# Substitutions in a nanobody against a Streptococcus helix-turn-helix domain-containing protein

Target: MQDNYTTKGKHLTIDSRRLIERWKKGKSNREIASLLGKDPQTIYTEIKRGTVRKCLGKGRFKEVYSADYAQQSYENNRKRSVKKSRL

Starting nanobody, numbered sequentially: QVQLVESGGGPVEAGGSLRLSCAASGRTSGLSVMAWFRQAPGKEREFLSVLRWSGGSPSIADSVKGRFTMSRDPAKITVYLQMNGLKPEDTAVYYCAALSLRYDYSTGRRTGNFDWGQGTQVTVSS

Predicted complex (target, then binder):
Amino acid sequence: MQDNYTTKGKHLTIDSRRLIERWKKGKSNREIASLLGKDPQTIYTEIKRGTVRKCLGKGRFKEVYSADYAQQSYENNRKRSVKKSRL
Amino acid sequence: QVQLVESGGGPVEAGGSLRLSCAASGRTSGLSVMAWFRQAPGKEREFLSVLRWSGGSPSIADSVKGRFTMSRDPAKITVYLQMNGLKPEDTAVYYCAALSLRYDYSTGRRTGNFDWGQGTQVTVSS
């Protein structure tokens, strides 16, 4: 699957989100941003978009970045944004 | 922009080992990371491993941790995936990916770009 960032690279692909998913366990937002060629604020916003609360059982929870959830949330927001711009 | 060629796939018996290679060429000066993914028939592409081109330990997906390792040869601009203890469920097309950064003069920022290889088939028989 080809990454079609033909514009200025503001979009994250699902493949980039898979990398964030792995790196979030041990890398700072600034380091992740550097590796992906993005602003740290972009990575911060992405992580907030994609973080879900995962039940571990017995009343325990942990916040986990999910590439799939982040991608779906981005696509949902993009649909609303495109629809609004038609007005 | 970066051309990637995977090799080393093929048939192998369960419990066996393979070493995949992925050689990068073209505009490699902005290379940031290289990664391995796989895709089994009817499934979505699955992340396996990633390493920083500048150095450091690779990150390996939990599903293959302990069986797969990733390494590189900077002189050949090549990454490897060593796969041990192979199982029938490891049957898939294995893809190499490279993320390269380039300077975009119109925005004044670096942007990331993924390039993918053609894939190499790994088939694990029982």

All structures and binding changes here are predictions, not measurements.

## Step 1: T111E+F114N

Problem: Is predicted binding preserved in the T111E+F114N variant?

Solution: No, it is reduced. In the binder's CDR3, Thr111 grazes target Gly37, while Phe114 rests against target Asp15, Ser16 and Leu19. The variant cannot be placed reliably. Losing a hydrophobic side chain may hurt, but neither substitution is isolated.

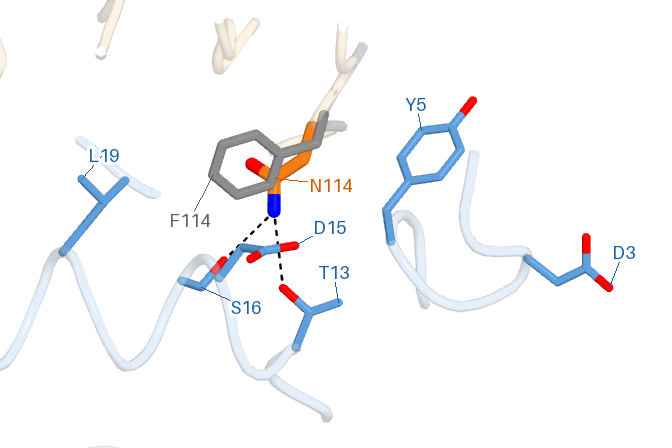
F114N (old side chain gray, new orange) with target Asp15, Ser16 and Leu19 (blue). Here and below, any dashes link polar atoms that lie close in one sampled model; some don't hold up in repeat predictions, and the text doesn't count them.

## Step 2: L101W

Problem: Does L101W sacrifice predicted binding strength?

Solution: Yes, strength is sacrificed. Leu101 in CDR3 lies against target Leu36 and Gly37, where a helix ends. Tryptophan leaves the pose uncertain, perhaps because its ring fits poorly there.

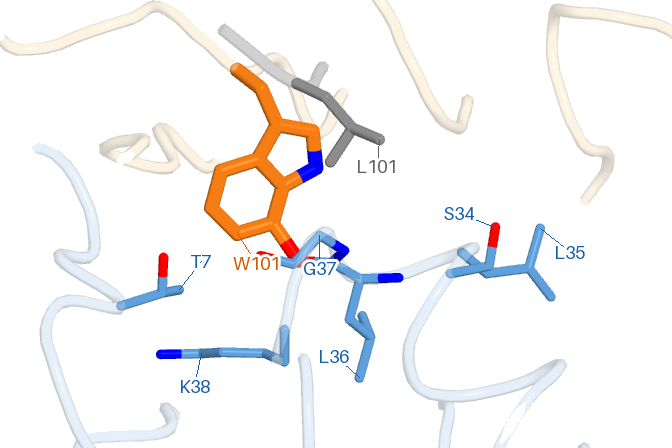
L101W with target Leu36 and Gly37.

## Step 3: G55S+T107Y

Problem: After G55S+T107Y, is the binder predicted to attach better?

Solution: Yes, it attaches better, and both substitutions are kept. CDR2 position 55 makes no steady contact before or after. CDR3 position 107 still meets target Lys8, and framework Phe47 gains contact with target Arg18. An aromatic ring may suit lysine's long chain, though neither substitution can be credited alone.

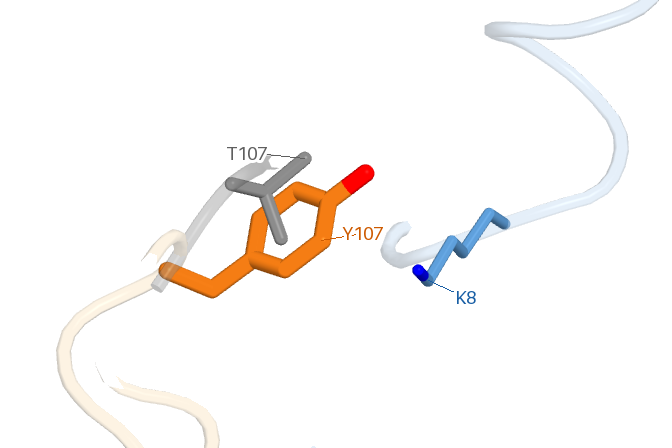
T107Y with target Lys8.

## Step 4: S59Q+L101D

Problem: Is the S59Q+L101D variant a worse binder than the running best?

Solution: Yes, it is predicted to bind far worse. Ser59 in CDR2 touches target Arg22, and Leu101 touches target Leu36 and Gly37. No dependable pose emerges. A charge at the nonpolar 101 contact is a plausible cause, but Gln59 could contribute.

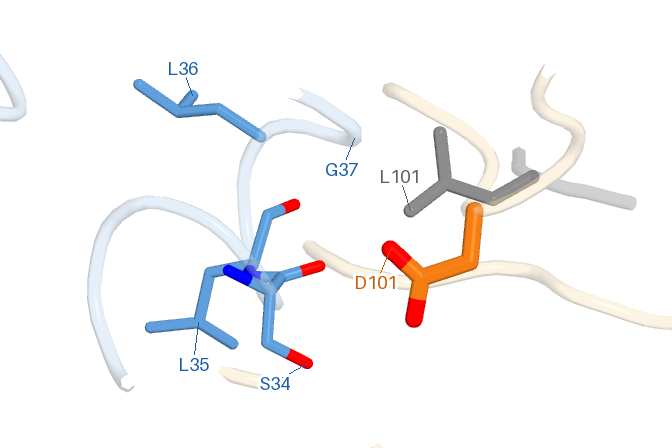
L101D, overlaid on the earlier pose, with target Leu36 and Gly37.

## Step 5: F114I

Problem: Is F114I expected to enhance or reduce affinity?

Solution: It is expected to reduce it greatly. In the running best, Phe114 nestles against target Leu19 and Leu36. Isoleucine is also hydrophobic, yet gives no reliable pose, so shape probably matters.

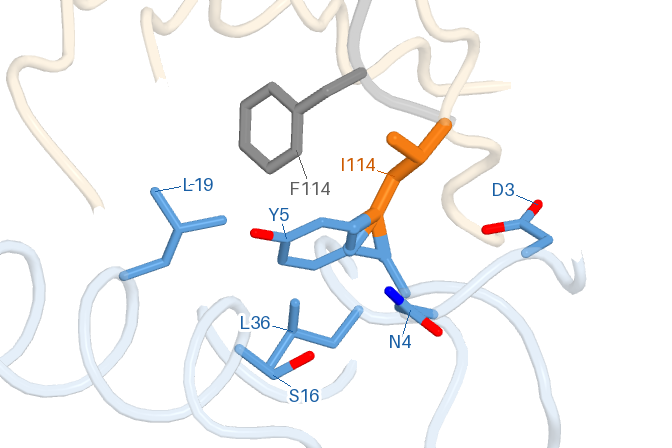
F114I with target Leu19 and Leu36.

## Step 6: R109T

Problem: Is R109T likely to harm binding?

Solution: Yes, it is predicted to be harmful. Arg109 in CDR3 lies along target Lys38 and Asp39. With threonine the placement is unclear; it may be too short to reach them.

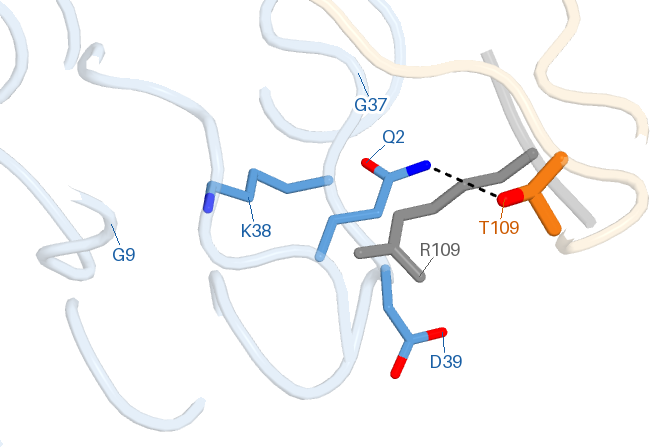
R109T with target Lys38 and Asp39.

## Step 7: V33I

Problem: Is predicted binding preserved in the V33I variant?

Solution: It is preserved and improved, so Ile33 stays. Val33 in CDR1 contacts target Trp23 and Leu35, whereas isoleucine contacts only Trp23. Its extra carbon might fit the ring better, but the contacts do not explain the gain.

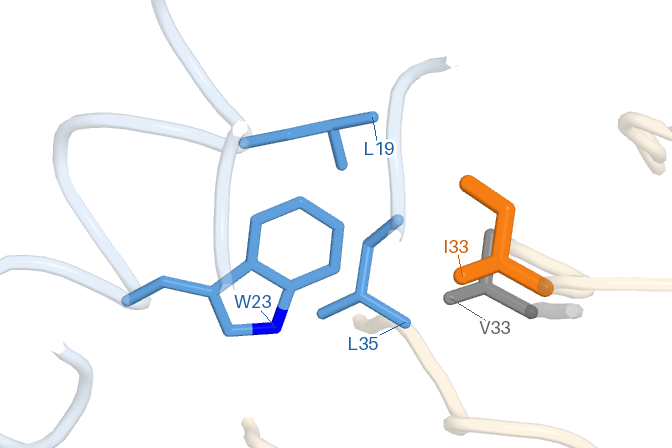
V33I with target Trp23 and Leu35.

## Step 8: I33L

Problem: Does I33L sacrifice predicted binding strength?

Solution: Yes, a great deal. Ile33 sits against target Trp23, while the leucine variant has no trustworthy pose. Valine and isoleucine both branch next to the backbone, which suggests that this site prefers that shape.

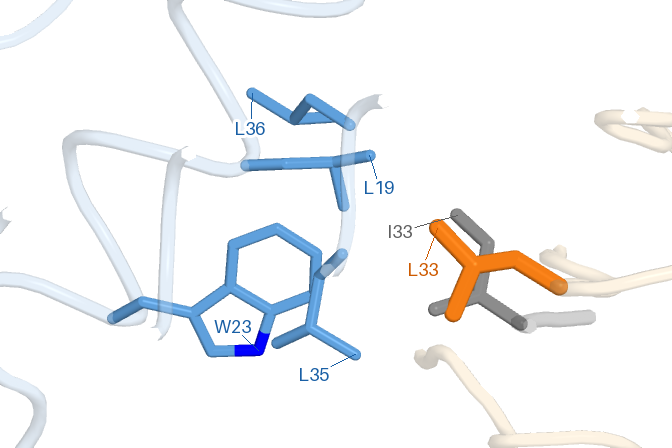
I33L with target Trp23.

## Step 9: G112A

Problem: After G112A, is the binder predicted to attach better?

Solution: No, it attaches far less well. The backbone of CDR3 Gly112 hydrogen-bonds to target Thr7, including its backbone. Alanine leaves the complex ill defined. Its methyl may crowd this close pairing or disfavor the loop's conformation.

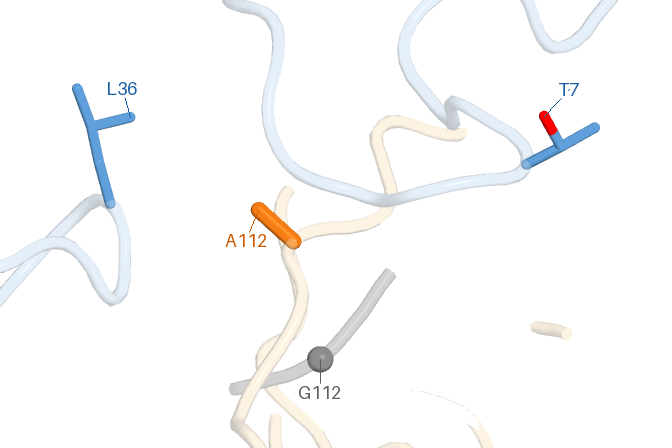
G112A with target Thr7.

## Step 10: R52E

Problem: Is the R52E variant a worse binder than the running best?

Solution: No, it is predicted to bind better and becomes the running best. Arg52 in CDR2 forms a salt bridge with target Glu31 but sits near the like-charged target Lys27. Glutamate pairs with Lys27 instead and still touches target Leu35, so relieving repulsion probably helps. Binder Arg109 also gains a hydrogen bond to the target's Thr7 backbone.

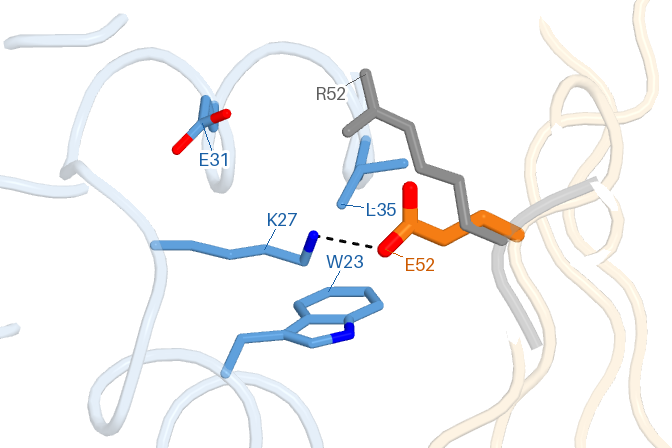
R52E with target Lys27, Glu31 and Leu35.

## Step 11: S59R

Problem: Is S59R expected to enhance or reduce affinity?

Solution: It is expected to reduce it sharply. Ser59 touches target Arg22, whereas arginine brings a positive charge near target Lys27, where repulsion is likely. The pose shifts, and binder Arg109 loses its contacts with target Thr7, Gly37 and Lys38.

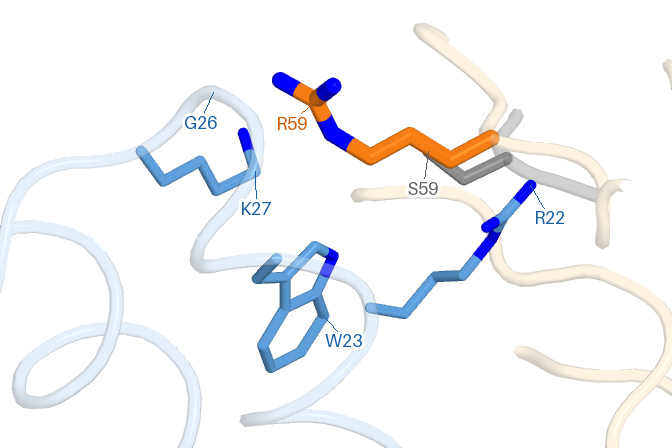
S59R with target Arg22 and Lys27.

## Step 12: R109M

Problem: Is R109M likely to harm binding?

Solution: No, it is predicted to be about neutral, and Arg109 stays. Methionine gives up hydrogen bonds to the target backbone at Thr7 and Gly37 but still lies along Lys38 and Asp39. Some contacts elsewhere also lapse. Given threonine's result, length seems to matter more here than charge.

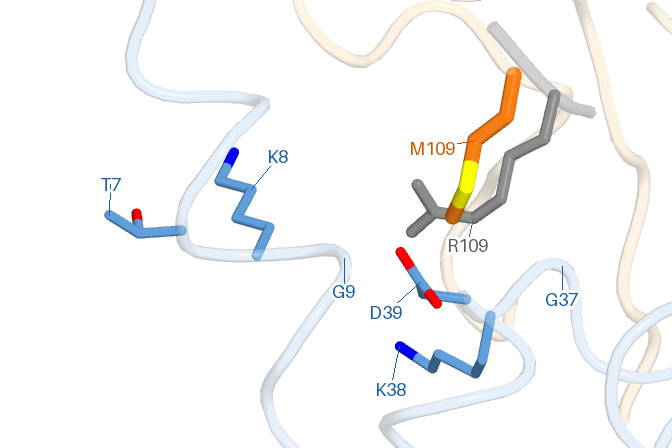
R109M with target Lys38 and Asp39.

## Step 13: L101Q

Problem: Is predicted binding preserved in the L101Q variant?

Solution: No, it is reduced. Glutamine keeps leucine's contact with target Gly37 and adds hydrogen bonds to the target backbone at Ser34 and Leu35. However, the pose shifts, and the losses include binder Asp104's salt bridge with target Lys8. These may outweigh the new bonds.

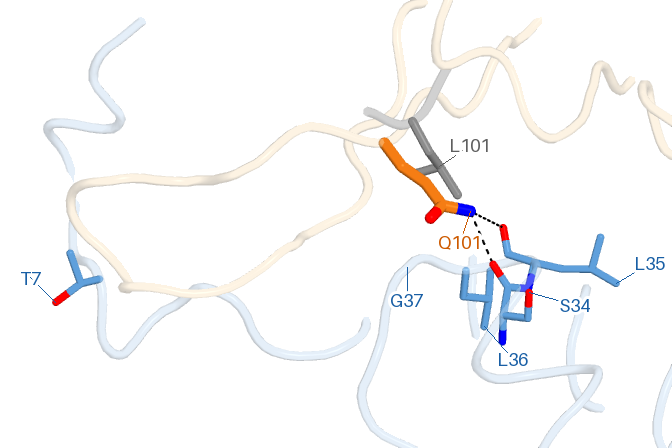
L101Q with target Ser34, Leu35 and Gly37.

## Step 14: F114L

Problem: Does F114L sacrifice predicted binding strength?

Solution: No, strength improves, and Leu114 is kept. Leucine retains phenylalanine's packing and backbone pairing with target Tyr5, loses target Leu19 and Leu36, and adds a backbone hydrogen bond to target Asn4. Binder Tyr107 gains a hydrogen bond to the target's Gly9 backbone, and binder Arg109 trades its backbone bonds for a salt bridge with target Asp39. Smaller than phenylalanine and branching farther out than isoleucine, leucine may seat CDR3 better.

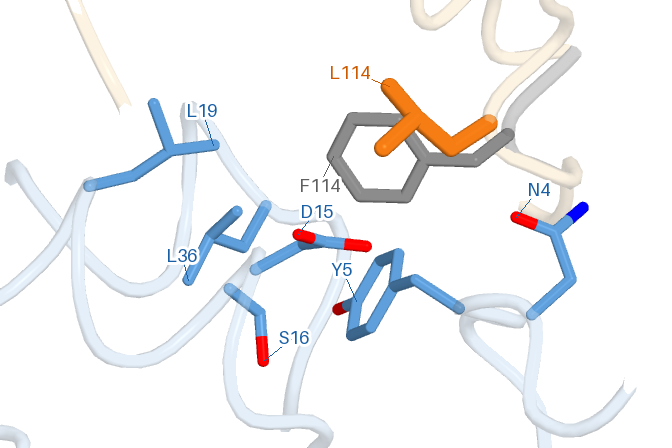
F114L with target Asn4, Tyr5, Leu19 and Leu36.

## Step 15: L101Y

Problem: After L101Y, is the binder predicted to attach better?

Solution: No, it attaches less well. Tyrosine still meets target Gly37 and adds a hydrogen bond to the target's Ser34 backbone, but the pose moves. Binder Tyr107 leaves target Lys8 and Gly9, and binder Arg109 loses its salt bridge. As with glutamine, a local gain apparently costs more elsewhere.

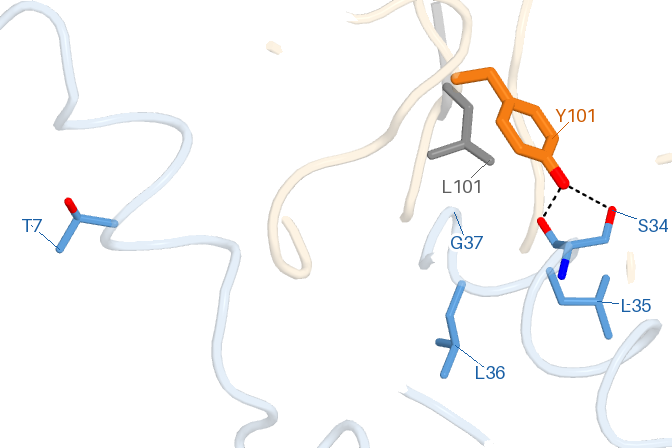
L101Y with target Ser34 and Gly37.

## Step 16: L101D

Problem: Is the L101D variant a worse binder than the running best?

Solution: Yes, it is predicted to bind far worse. Replacing the leucine against target Gly37 leaves no credible pose. The nearby target backbone carbonyls probably disfavor a negative charge. This substitution alone could therefore account for step 4.

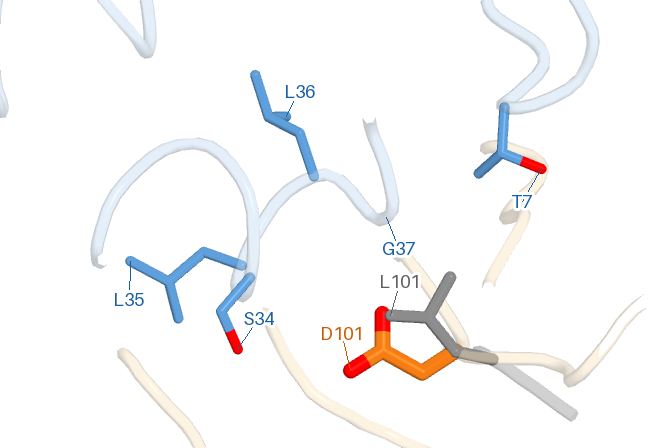
L101D, overlaid on the earlier pose, with target Leu35, Leu36 and Gly37.

## Step 17: N113I+L114I

Problem: Is N113I+L114I expected to enhance or reduce affinity?

Solution: It is expected to reduce it greatly. In CDR3, Asn113 hydrogen-bonds to target Thr6, which Ile113 only brushes. Ile114 touches target Asn4 but loses leucine's backbone bonds to Asn4 and Tyr5. Disrupting this pairing probably hurts. The result echoes step 5, although the two substitutions are not separated here.

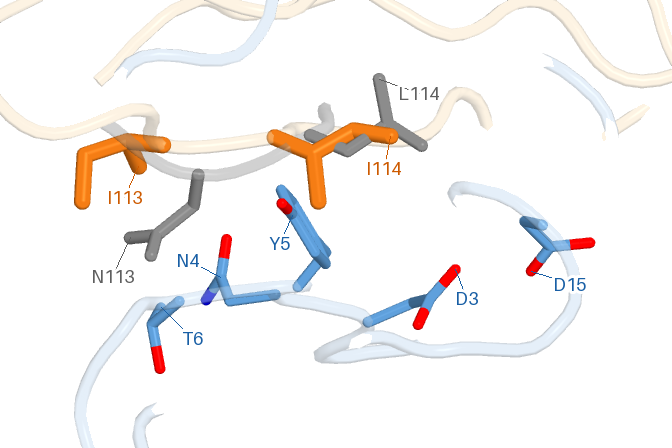
N113I+L114I with target Asn4, Tyr5 and Thr6.

## The final design

The best design overall comes from step 14. It carries V33I+R52E+G55S+T107Y+F114L and is predicted to bind far better than the start, with a confidently modelled interface.

Final sequence: QVQLVESGGGPVEAGGSLRLSCAASGRTSGLSIMAWFRQAPGKEREFLSVLEWSSGSPSIADSVKGRFTMSRDPAKITVYLQMNGLKPEDTAVYYCAALSLRYDYSYGRRTGNLDWGQGTQVTVSS

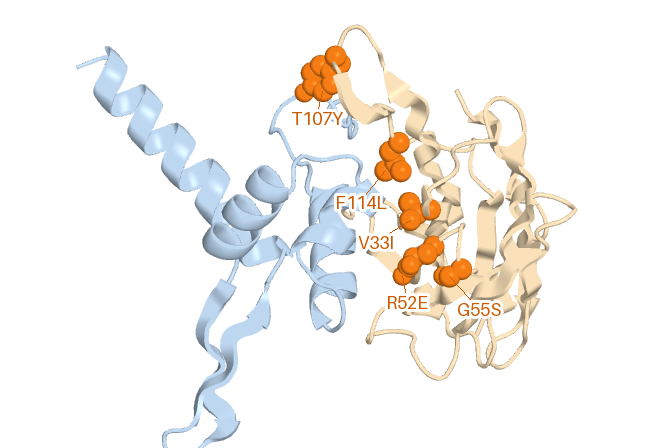
The final complex, with the target pale blue, the binder pale orange and changed side chains as orange spheres.

## What this target wants

The predictions favor a hydrophobic binder surface over the target's helices: Ile33 on Trp23, and Phe47 and Val50 around Leu19. Complementary charges surround it, with binder Glu52 at target Lys27, Asp62 at Arg22 and Lys25, and Arg45 at Asp15. Of these binder positions, only 33 and 52 are varied here.

In CDR3, they favor Gly112, Asn113 and Leu114 hydrogen-bonding along the target loop from Asn4 to Thr7, Leu101 against target Gly37, and a long side chain at 109. Tyr107 on target Lys8 is supported only together with Ser55.

They argue against leucine at binder position 33, arginine at 59, threonine at 109, alanine at 112, isoleucine at 114, and aromatic, polar or acidic replacements at 101, even ones that add a hydrogen bond.